Substitutions in a minibinder directed at a mycobacterial DUF3060 protein

The starting design is a helical minibinder of 67 residues that lays its second and third helices against a DUF3060 domain-containing protein from Mycobacteriaceae. All structures and outcomes described here are model predictions, and none comes from an experiment.

Target sequence, possibly one domain of the protein: MKWTTVGAALLCFAAGMAGGLAGGAPSAHAVPGDIHVYGVHETRTLDCNGGTLFINGVNNTVHAMGNCWAVTMQGSQNTVIAETIVNDVTVYGYDQTVYYHNGDPLLFDRGRELGMTNRLQRVAA

Starting binder sequence: MTEEEREKYKKKLRELMELMRENGMPEEFIYQLDIVLSLDWTAEQLKEYYESQKKIFKIYLKNKKKQ

Modelled complex:
């Protein structure tokens, strides 16, 4: 982890470099275990594939397919709709929403500890 | 969007990060703002993020005074 913050990032972008033309790298889960979403007013659909989803930004919506080990959110007004969250949900900031259909994760609303409002709920499929 | 405006909001974020650090916000939280400084966001994205983080900090300070 410590070595590679940059190395993994380059993979997708080799597409912008001429060298990446011969064939596709694997999809968005090329970085083992973790998926990072940084955005403002963006909508994404992704497959957690057993990893941890990190979201940092403002007013993003993420549809998280598959099994997410964990979800960690920073910022404000972000929404995650997940199929399954296994281990935990951790939310910083305010006006964050996490809905999940399956799993029994531990819920850590760190924003609430500071007087902010977030919504972390299991919802019917 | 201008490069001058992007630099304005990057500066505001750095200043906010220093205030957060001076007031005892966790380094793990501040680190997430530092990552944003390295992203290729527009001035408008940086502005919205800065306003969001400033509000979080103001709420943090209010809660800290209660202690």
């Amino acid at each position: 982890m410590k070595w590679t913050t940059v190395g993994a990032a380059l993979l997708c972008f080799a597409a912008g470099m001429a060298g990446g033309l011969a064939g596709g790298a694997p999809s968005a889960h090329a970085v083992p275990g973790d998926i990072h979403v940084y955005g403002v007013h963006e909508t994404r659909t992704l497959d957690c594939n057993g990893g941890t989803l990190f979201i940092n930004g403002v007013n993003n919506t993420v549809h998280a397919m598959g099994n997410c080990w964990a979800v960690t959110m920073q910022g404000s007004q972000n929404t995650v709709i997940a199929e399954t969250i296994v281990n935990d949900v951790t939310v910083y900031g305010y006006d964050q929403t996490v809905y999940y259909h399956n799993g029994d994760p531990l819920l850590f609303d760190r924003g609430r500890e500071l007087g902010m409002t977030n919504r972390l709920q299991r919802v019917a499929a | 969007m201008t490069e001058e405006e992007r630099e304005k909001y990057k500066k505001k974020l750095r200043e906010l990060m220093e205030l957060m650090r001076e007031n005892g916000m966790p380094e793990e939280f501040i680190y997430q703002l530092d990552i944003v400084l390295s992203l290729d966001w527009t001035a408008e994205q940086l502005k919205e993020y800065y306003e969001s983080q400033k509000k979080i900090f103001k709420i943090y300070l209010k809660n800290k005074k209660k202690q």

In binder helix 2, Glu28, Phe29 and Gln32 face target Asn56, Gln74 and Tyr92, while the binder's Ile35 and loop residues Leu39 and Trp41 gather around target Tyr38. Helix 3 runs from target Val40 past Tyr94 to Leu114 and Met116. Below, residues belong to the binder unless assigned to the target. Each variant is made from and compared with the working design, the best one so far.

The first variant combines K55Q and Y60W in helix 3, and predicted affinity decreases. Gln55 rests against target Tyr94 as lysine does, but Trp60 only grazes target Leu114, which Tyr60 covers. Ile56 also loses target Met116. The larger ring may fit poorly, although the two substitutions cannot be separated.

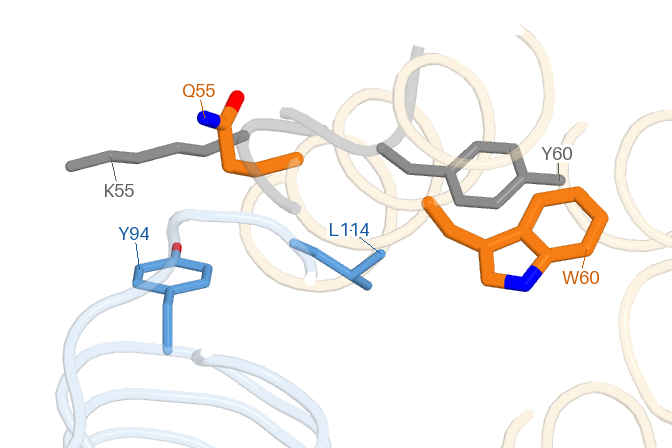
K55Q and Y60W near target Tyr94 and Leu114, with old side chains in gray, new ones in orange and target residues in blue. The close-ups each come from a single predicted structure, whose polar contacts are dashed; the discussion ignores those that don't recur across predictions.

With Y49F and S52R, predicted affinity again decreases. Lacking a hydroxyl, Phe49 loses the hydrogen bond to target Asn56, as well as contact with target Val58. Arg52 reaches that valine and exchanges serine's hydrogen bond to target Ser76 for one to target Gln77. The original polar groups may better suit the middle of helix 3.

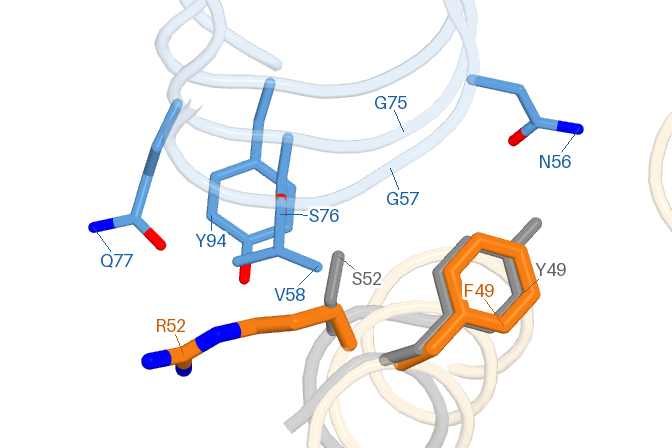
Y49F and S52R with nearby target residues, including Asn56, Val58, Ser76 and Gln77.

Pairing Q32L with W41Y decreases predicted affinity. Leu32 stays against target Gln74, but positions 32 and 49 both lose their hydrogen bonds to target Asn56. In the loop, Tyr41 bonds to the backbone of target Gly39 while giving up tryptophan's contact with target Tyr38. Disruption of the polar patch is a plausible cause.

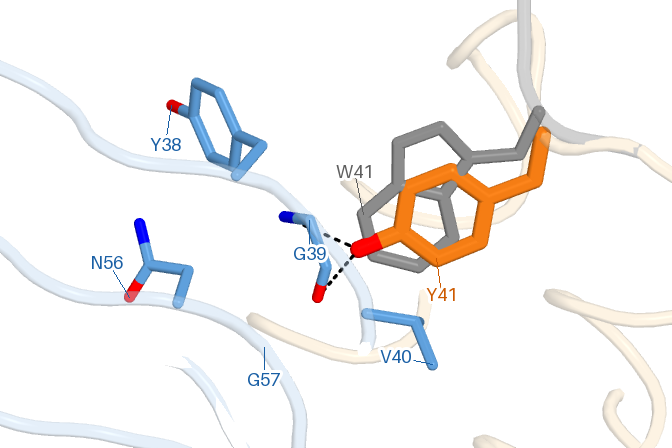
W41Y beside target Tyr38, Gly39 and Val40.

W41S alone leaves predicted affinity about the same and is not kept. Tryptophan spreads over target Tyr38, Gly39 and Val40, whereas serine scarcely reaches the tyrosine. Either the large ring contributes little, or new contacts from Pro26, Glu28 and Phe29 to the target helix bearing Arg110 and Leu114 offset its loss.

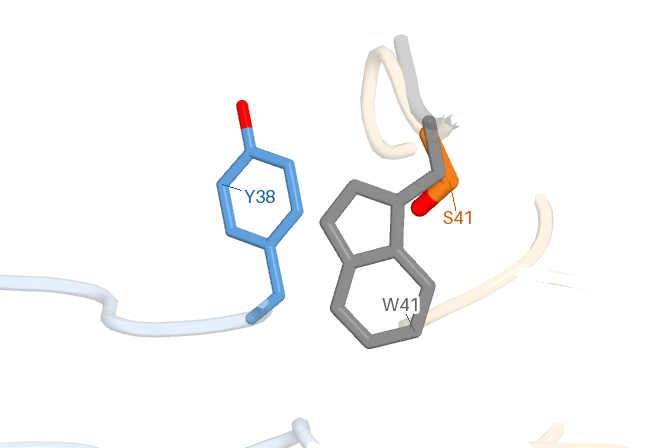
W41S near target Tyr38, with the old binder superposed on the new pose.

For Y49M with I56Y, predicted affinity decreases. Met49 touches target Val40 in place of target Asn56, Gly57 and Val58, and the tyrosine's hydrogen bond disappears. Tyr56 retains target Gly93, Tyr94 and Met116 but loses Gly75. The missing hydroxyl at 49 or the rigid bulk at 56 could be responsible.

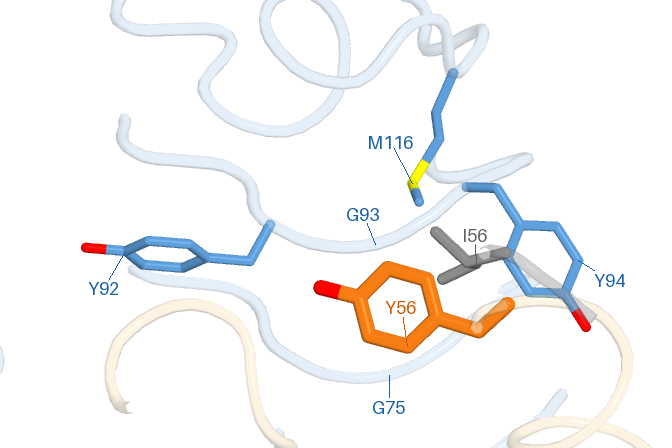
I56Y among target Gly75, Tyr92, Gly93, Tyr94 and Met116.

K54Q increases predicted affinity and enters the working design. Neither side chain at this helix 3 position holds a contact with the target. Elsewhere, Glu28 gains a salt bridge to target Arg110 and a backbone hydrogen bond to target Gln74, and Phe29 trades that glutamine for the arginine. The preceding variant shows these changes too, so they do not by themselves explain the gain.

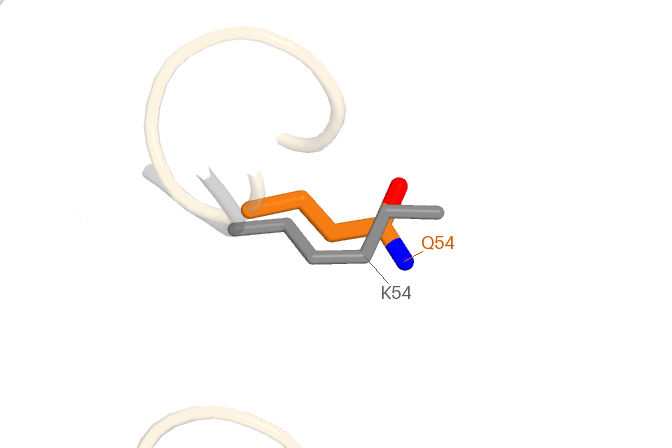
K54Q, with no target residue near enough to be drawn.

Shortening the acidic side chain by E28D decreases predicted affinity. Glu28 lies against target Tyr92, pairs with target Arg110 and bonds to target Gln74, but Asp28 maintains none of this. Its neighbor Phe29 also comes away from the target helix. Since the charge is unchanged, reach probably matters here.

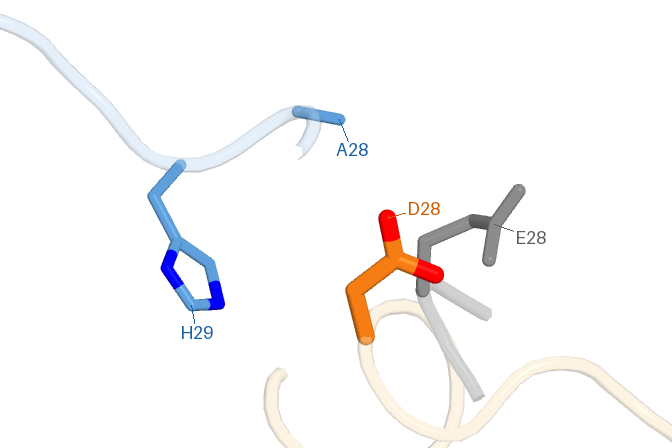
E28D with target Ala28 and His29, the old binder superposed on the new pose.

With E48H, predicted affinity increases, and the substitution is carried forward alongside K54Q. In helix 3, His48 keeps only target Val40, dropping glutamate's contacts with target His41 and Val58. Meanwhile Ser52 reaches that valine, and Gln32 now bonds through its backbone to target Asn56 and through its side chain to the backbone of target Gly75. The benefit may be indirect, as histidine's own contacts do not account for it.

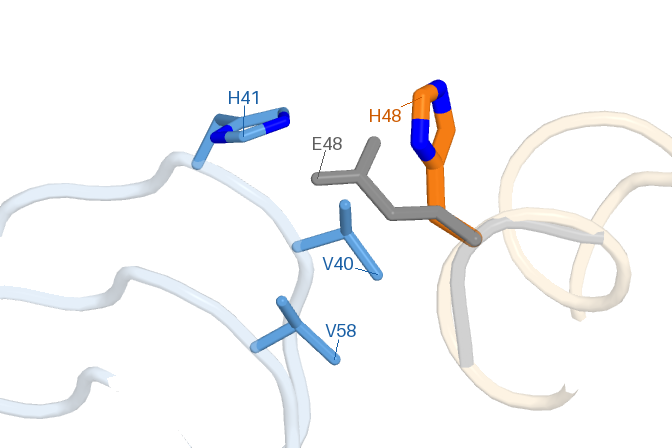
E48H beside target Val40, His41 and Val58.

G24D, in the loop before helix 2, decreases predicted affinity. Neither residue stays in touch with the target, yet Gln32 loses its hydrogen bonds to target Asn56 and Gly75. Glycine permits backbone angles that other residues adopt less readily, so it may help the loop position the helix.

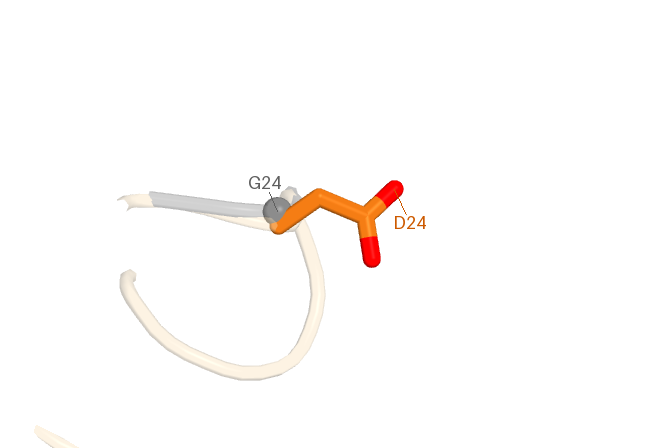
G24D, with no target residue close enough to appear.

When E28A is combined with Q45T, predicted affinity decreases sharply. Ala28 still meets target Tyr92 and gains a backbone hydrogen bond to target Gln74, but cannot pair with target Arg110. Thr45 touches target Val40 as glutamine does, and Gln32 loses its bond to target Gly75. A cost from removing glutamate would agree with E28D, though Q45T may contribute.

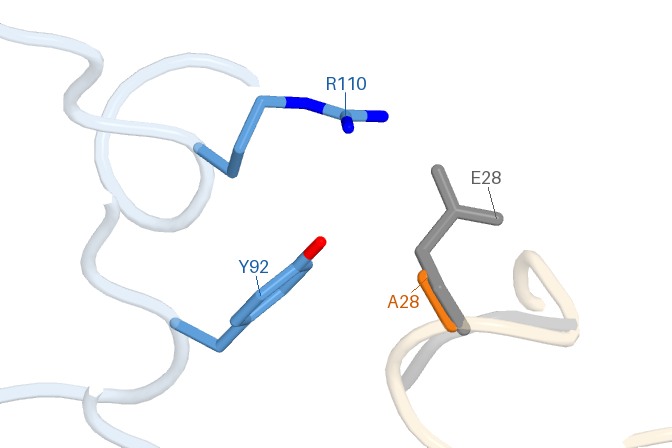
E28A near target Tyr92 and Arg110.

L39F with I56Y also brings a large decrease in predicted affinity. Phe39 remains on target Tyr38, and Tyr56 adds target Leu114 to the partners of isoleucine. However, the binder shifts, separating Pro26 from target Leu114 and Glu28 from target Tyr92 and Arg110. The added rings may fit only at the expense of the overall seating.

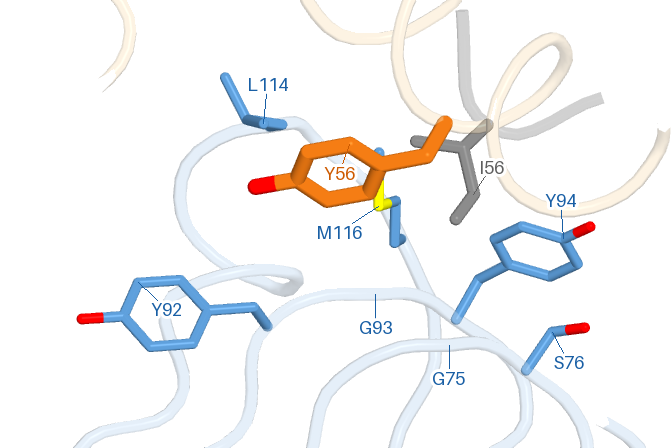
I56Y with surrounding target residues, including Gly93, Tyr94, Leu114 and Met116.

F29L on its own decreases predicted affinity sharply. The phenylalanine ring nestles among target Tyr92, Arg110, Gly111 and Leu114, while leucine reaches only the tyrosine. Pro26 loses its target contact, and Gln32 its bond to target Gly75. Hydrophobicity alone seems insufficient, and a broad ring is probably needed to span the target's strand and helix.

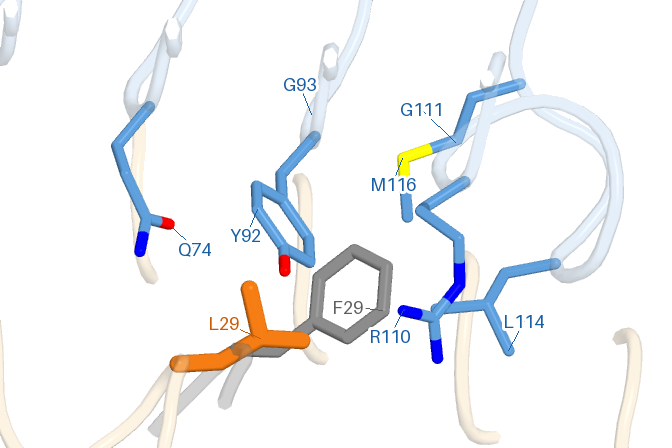
F29L with nearby target residues, including Tyr92, Arg110, Gly111 and Leu114.

For P26S together with F29N, the decrease in predicted affinity is again large. Ser26 loses proline's hold on target Leu114, and Asn29 keeps none of the ring's contacts. The Glu28 salt bridge and the Gln32 bonds to target Asn56 and Gly75 also go. Small polar side chains appear ill suited to this largely nonpolar surface, though the share due to P26S is unknown.

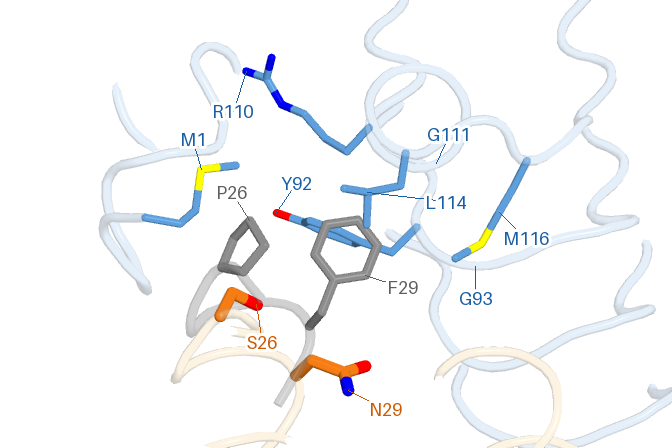
P26S and F29N with target residues including Tyr92, Arg110, Gly111 and Leu114.

Q32M greatly decreases predicted affinity. Methionine preserves the backbone hydrogen bond to target Asn56 and the contact with target Gln74, but has no amide to bond to the backbone of target Gly75. The only other loss is between Ile59 and target Gly115, which suggests that glutamine's polar tip matters.

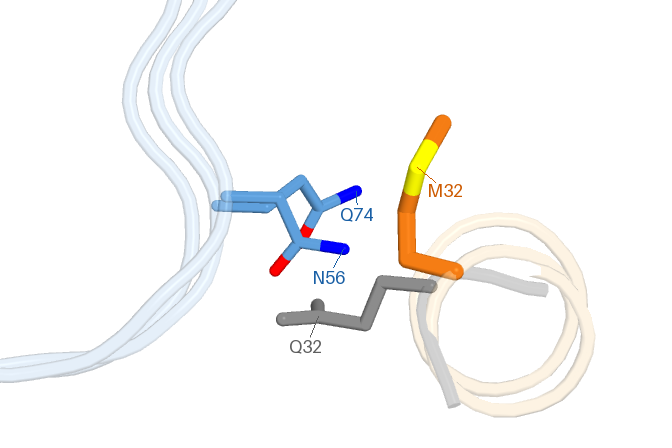
Q32M beside target Asn56 and Gln74, with the old binder superposed on the new pose.

With Y60M, predicted affinity decreases steeply. Met60 still touches target Leu114, but the binder settles differently, and Pro26 and Glu28 lose their contacts with target Leu114, Tyr92 and Arg110. Together with the variant containing Y60W, this suggests that tyrosine's particular shape helps seat the end of helix 3.

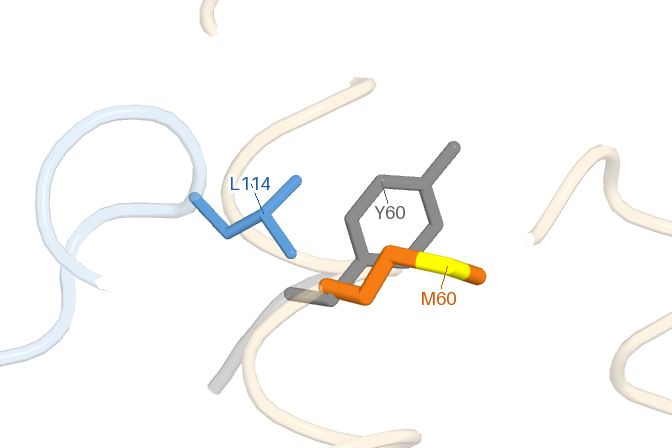
Y60M next to target Leu114.

I35T and I56M together increase predicted affinity, and both join the working design. Thr35 keeps isoleucine's contact with target Tyr38, and Met56 keeps target Gly93, Tyr94 and Met116. Ser52 gains a backbone hydrogen bond to target Tyr94 while losing its bond to target Ser76. Flexible, unbranched methionine may follow these loops better than isoleucine or tyrosine, but neither substitution is tested alone.

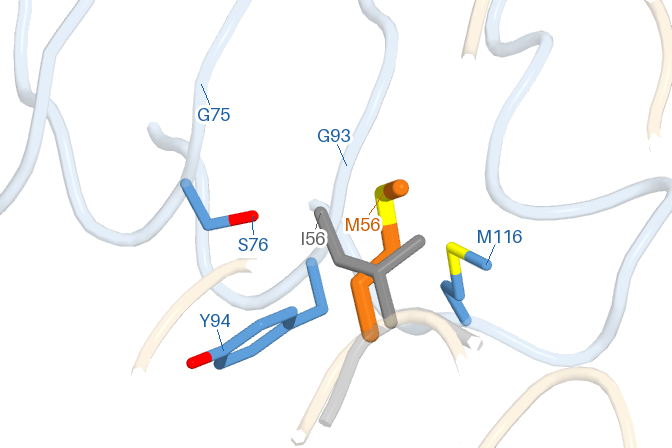
I56M among target Gly75, Ser76, Gly93, Tyr94 and Met116.

Q32R with K55F produces a large decrease in predicted affinity. Arg32 stays against target Gln74 but loses the hydrogen bonds to target Asn56 and Gly75, while Phe55 lies on target Tyr94 as lysine does. The result fits the preference for glutamine seen with Q32M, without excluding a cost from K55F.

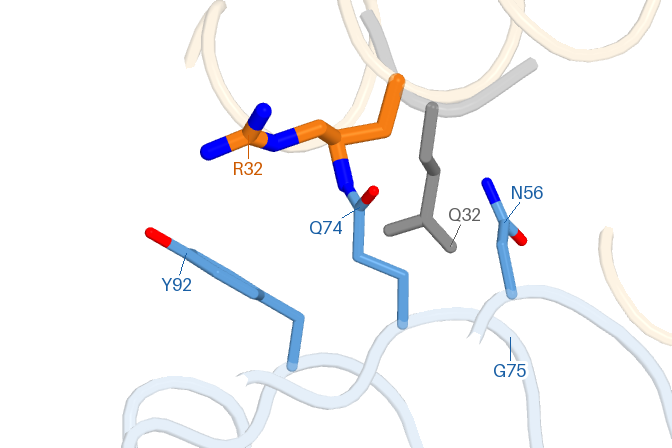
Q32R near target Asn56, Gln74, Gly75 and Tyr92.

After K55R, predicted affinity is essentially unchanged, and the working design retains lysine. Both long, positively charged side chains lean on target Tyr94, and no other contact changes, so they appear interchangeable here.

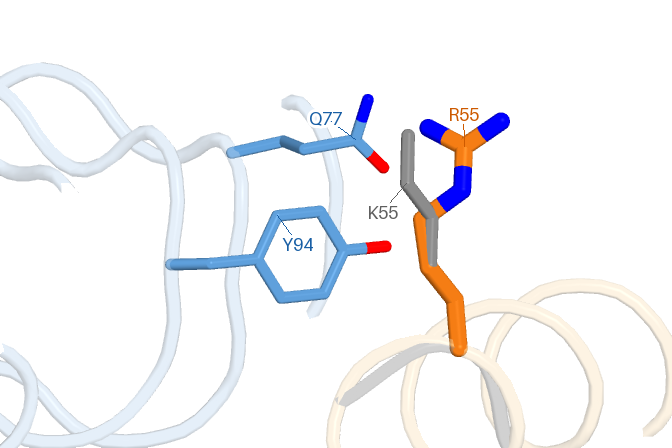
K55R beside target Gln77 and Tyr94, with the old binder superposed on the new pose.

The best design overall carries I35T, E48H, K54Q and I56M. Its predicted affinity is far higher than that of the starting design, and its interface is modelled with confidence.

Final binder sequence: MTEEEREKYKKKLRELMELMRENGMPEEFIYQLDTVLSLDWTAEQLKHYYESQQKMFKIYLKNKKKQ

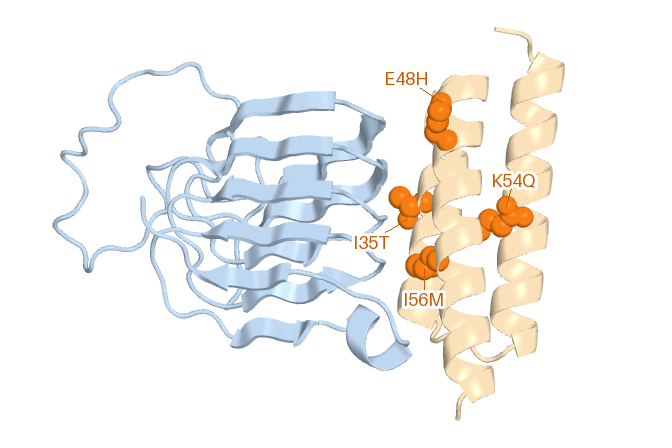
The final complex, with the target in pale blue, the binder in pale orange and side chains that differ from the start as orange spheres.

Against this target, the predictions most clearly favor phenylalanine at 29, between target Tyr92 and the helix bearing Arg110; glutamine at 32, bonding to target Asn56 and Gly75; and tyrosine at 60, against target Leu114. They prefer glutamate to shorter residues at 28, although its salt bridge is absent from the final model, and glycine to aspartate at 24. Histidine at 48 and glutamine at 54 are also favored, for reasons the contacts leave unclear.

On the weaker evidence of paired substitutions, the predictions favor a hydrogen-bonding tyrosine at 49 and a flexible nonpolar residue at 56, accompanied by threonine at 35. Position 41 tolerates serine, and 55 tolerates arginine. The changes to avoid are removing the rings at 29 or 60, replacing the amide at 32, shortening 28 and, probably, adding aromatic bulk at 56.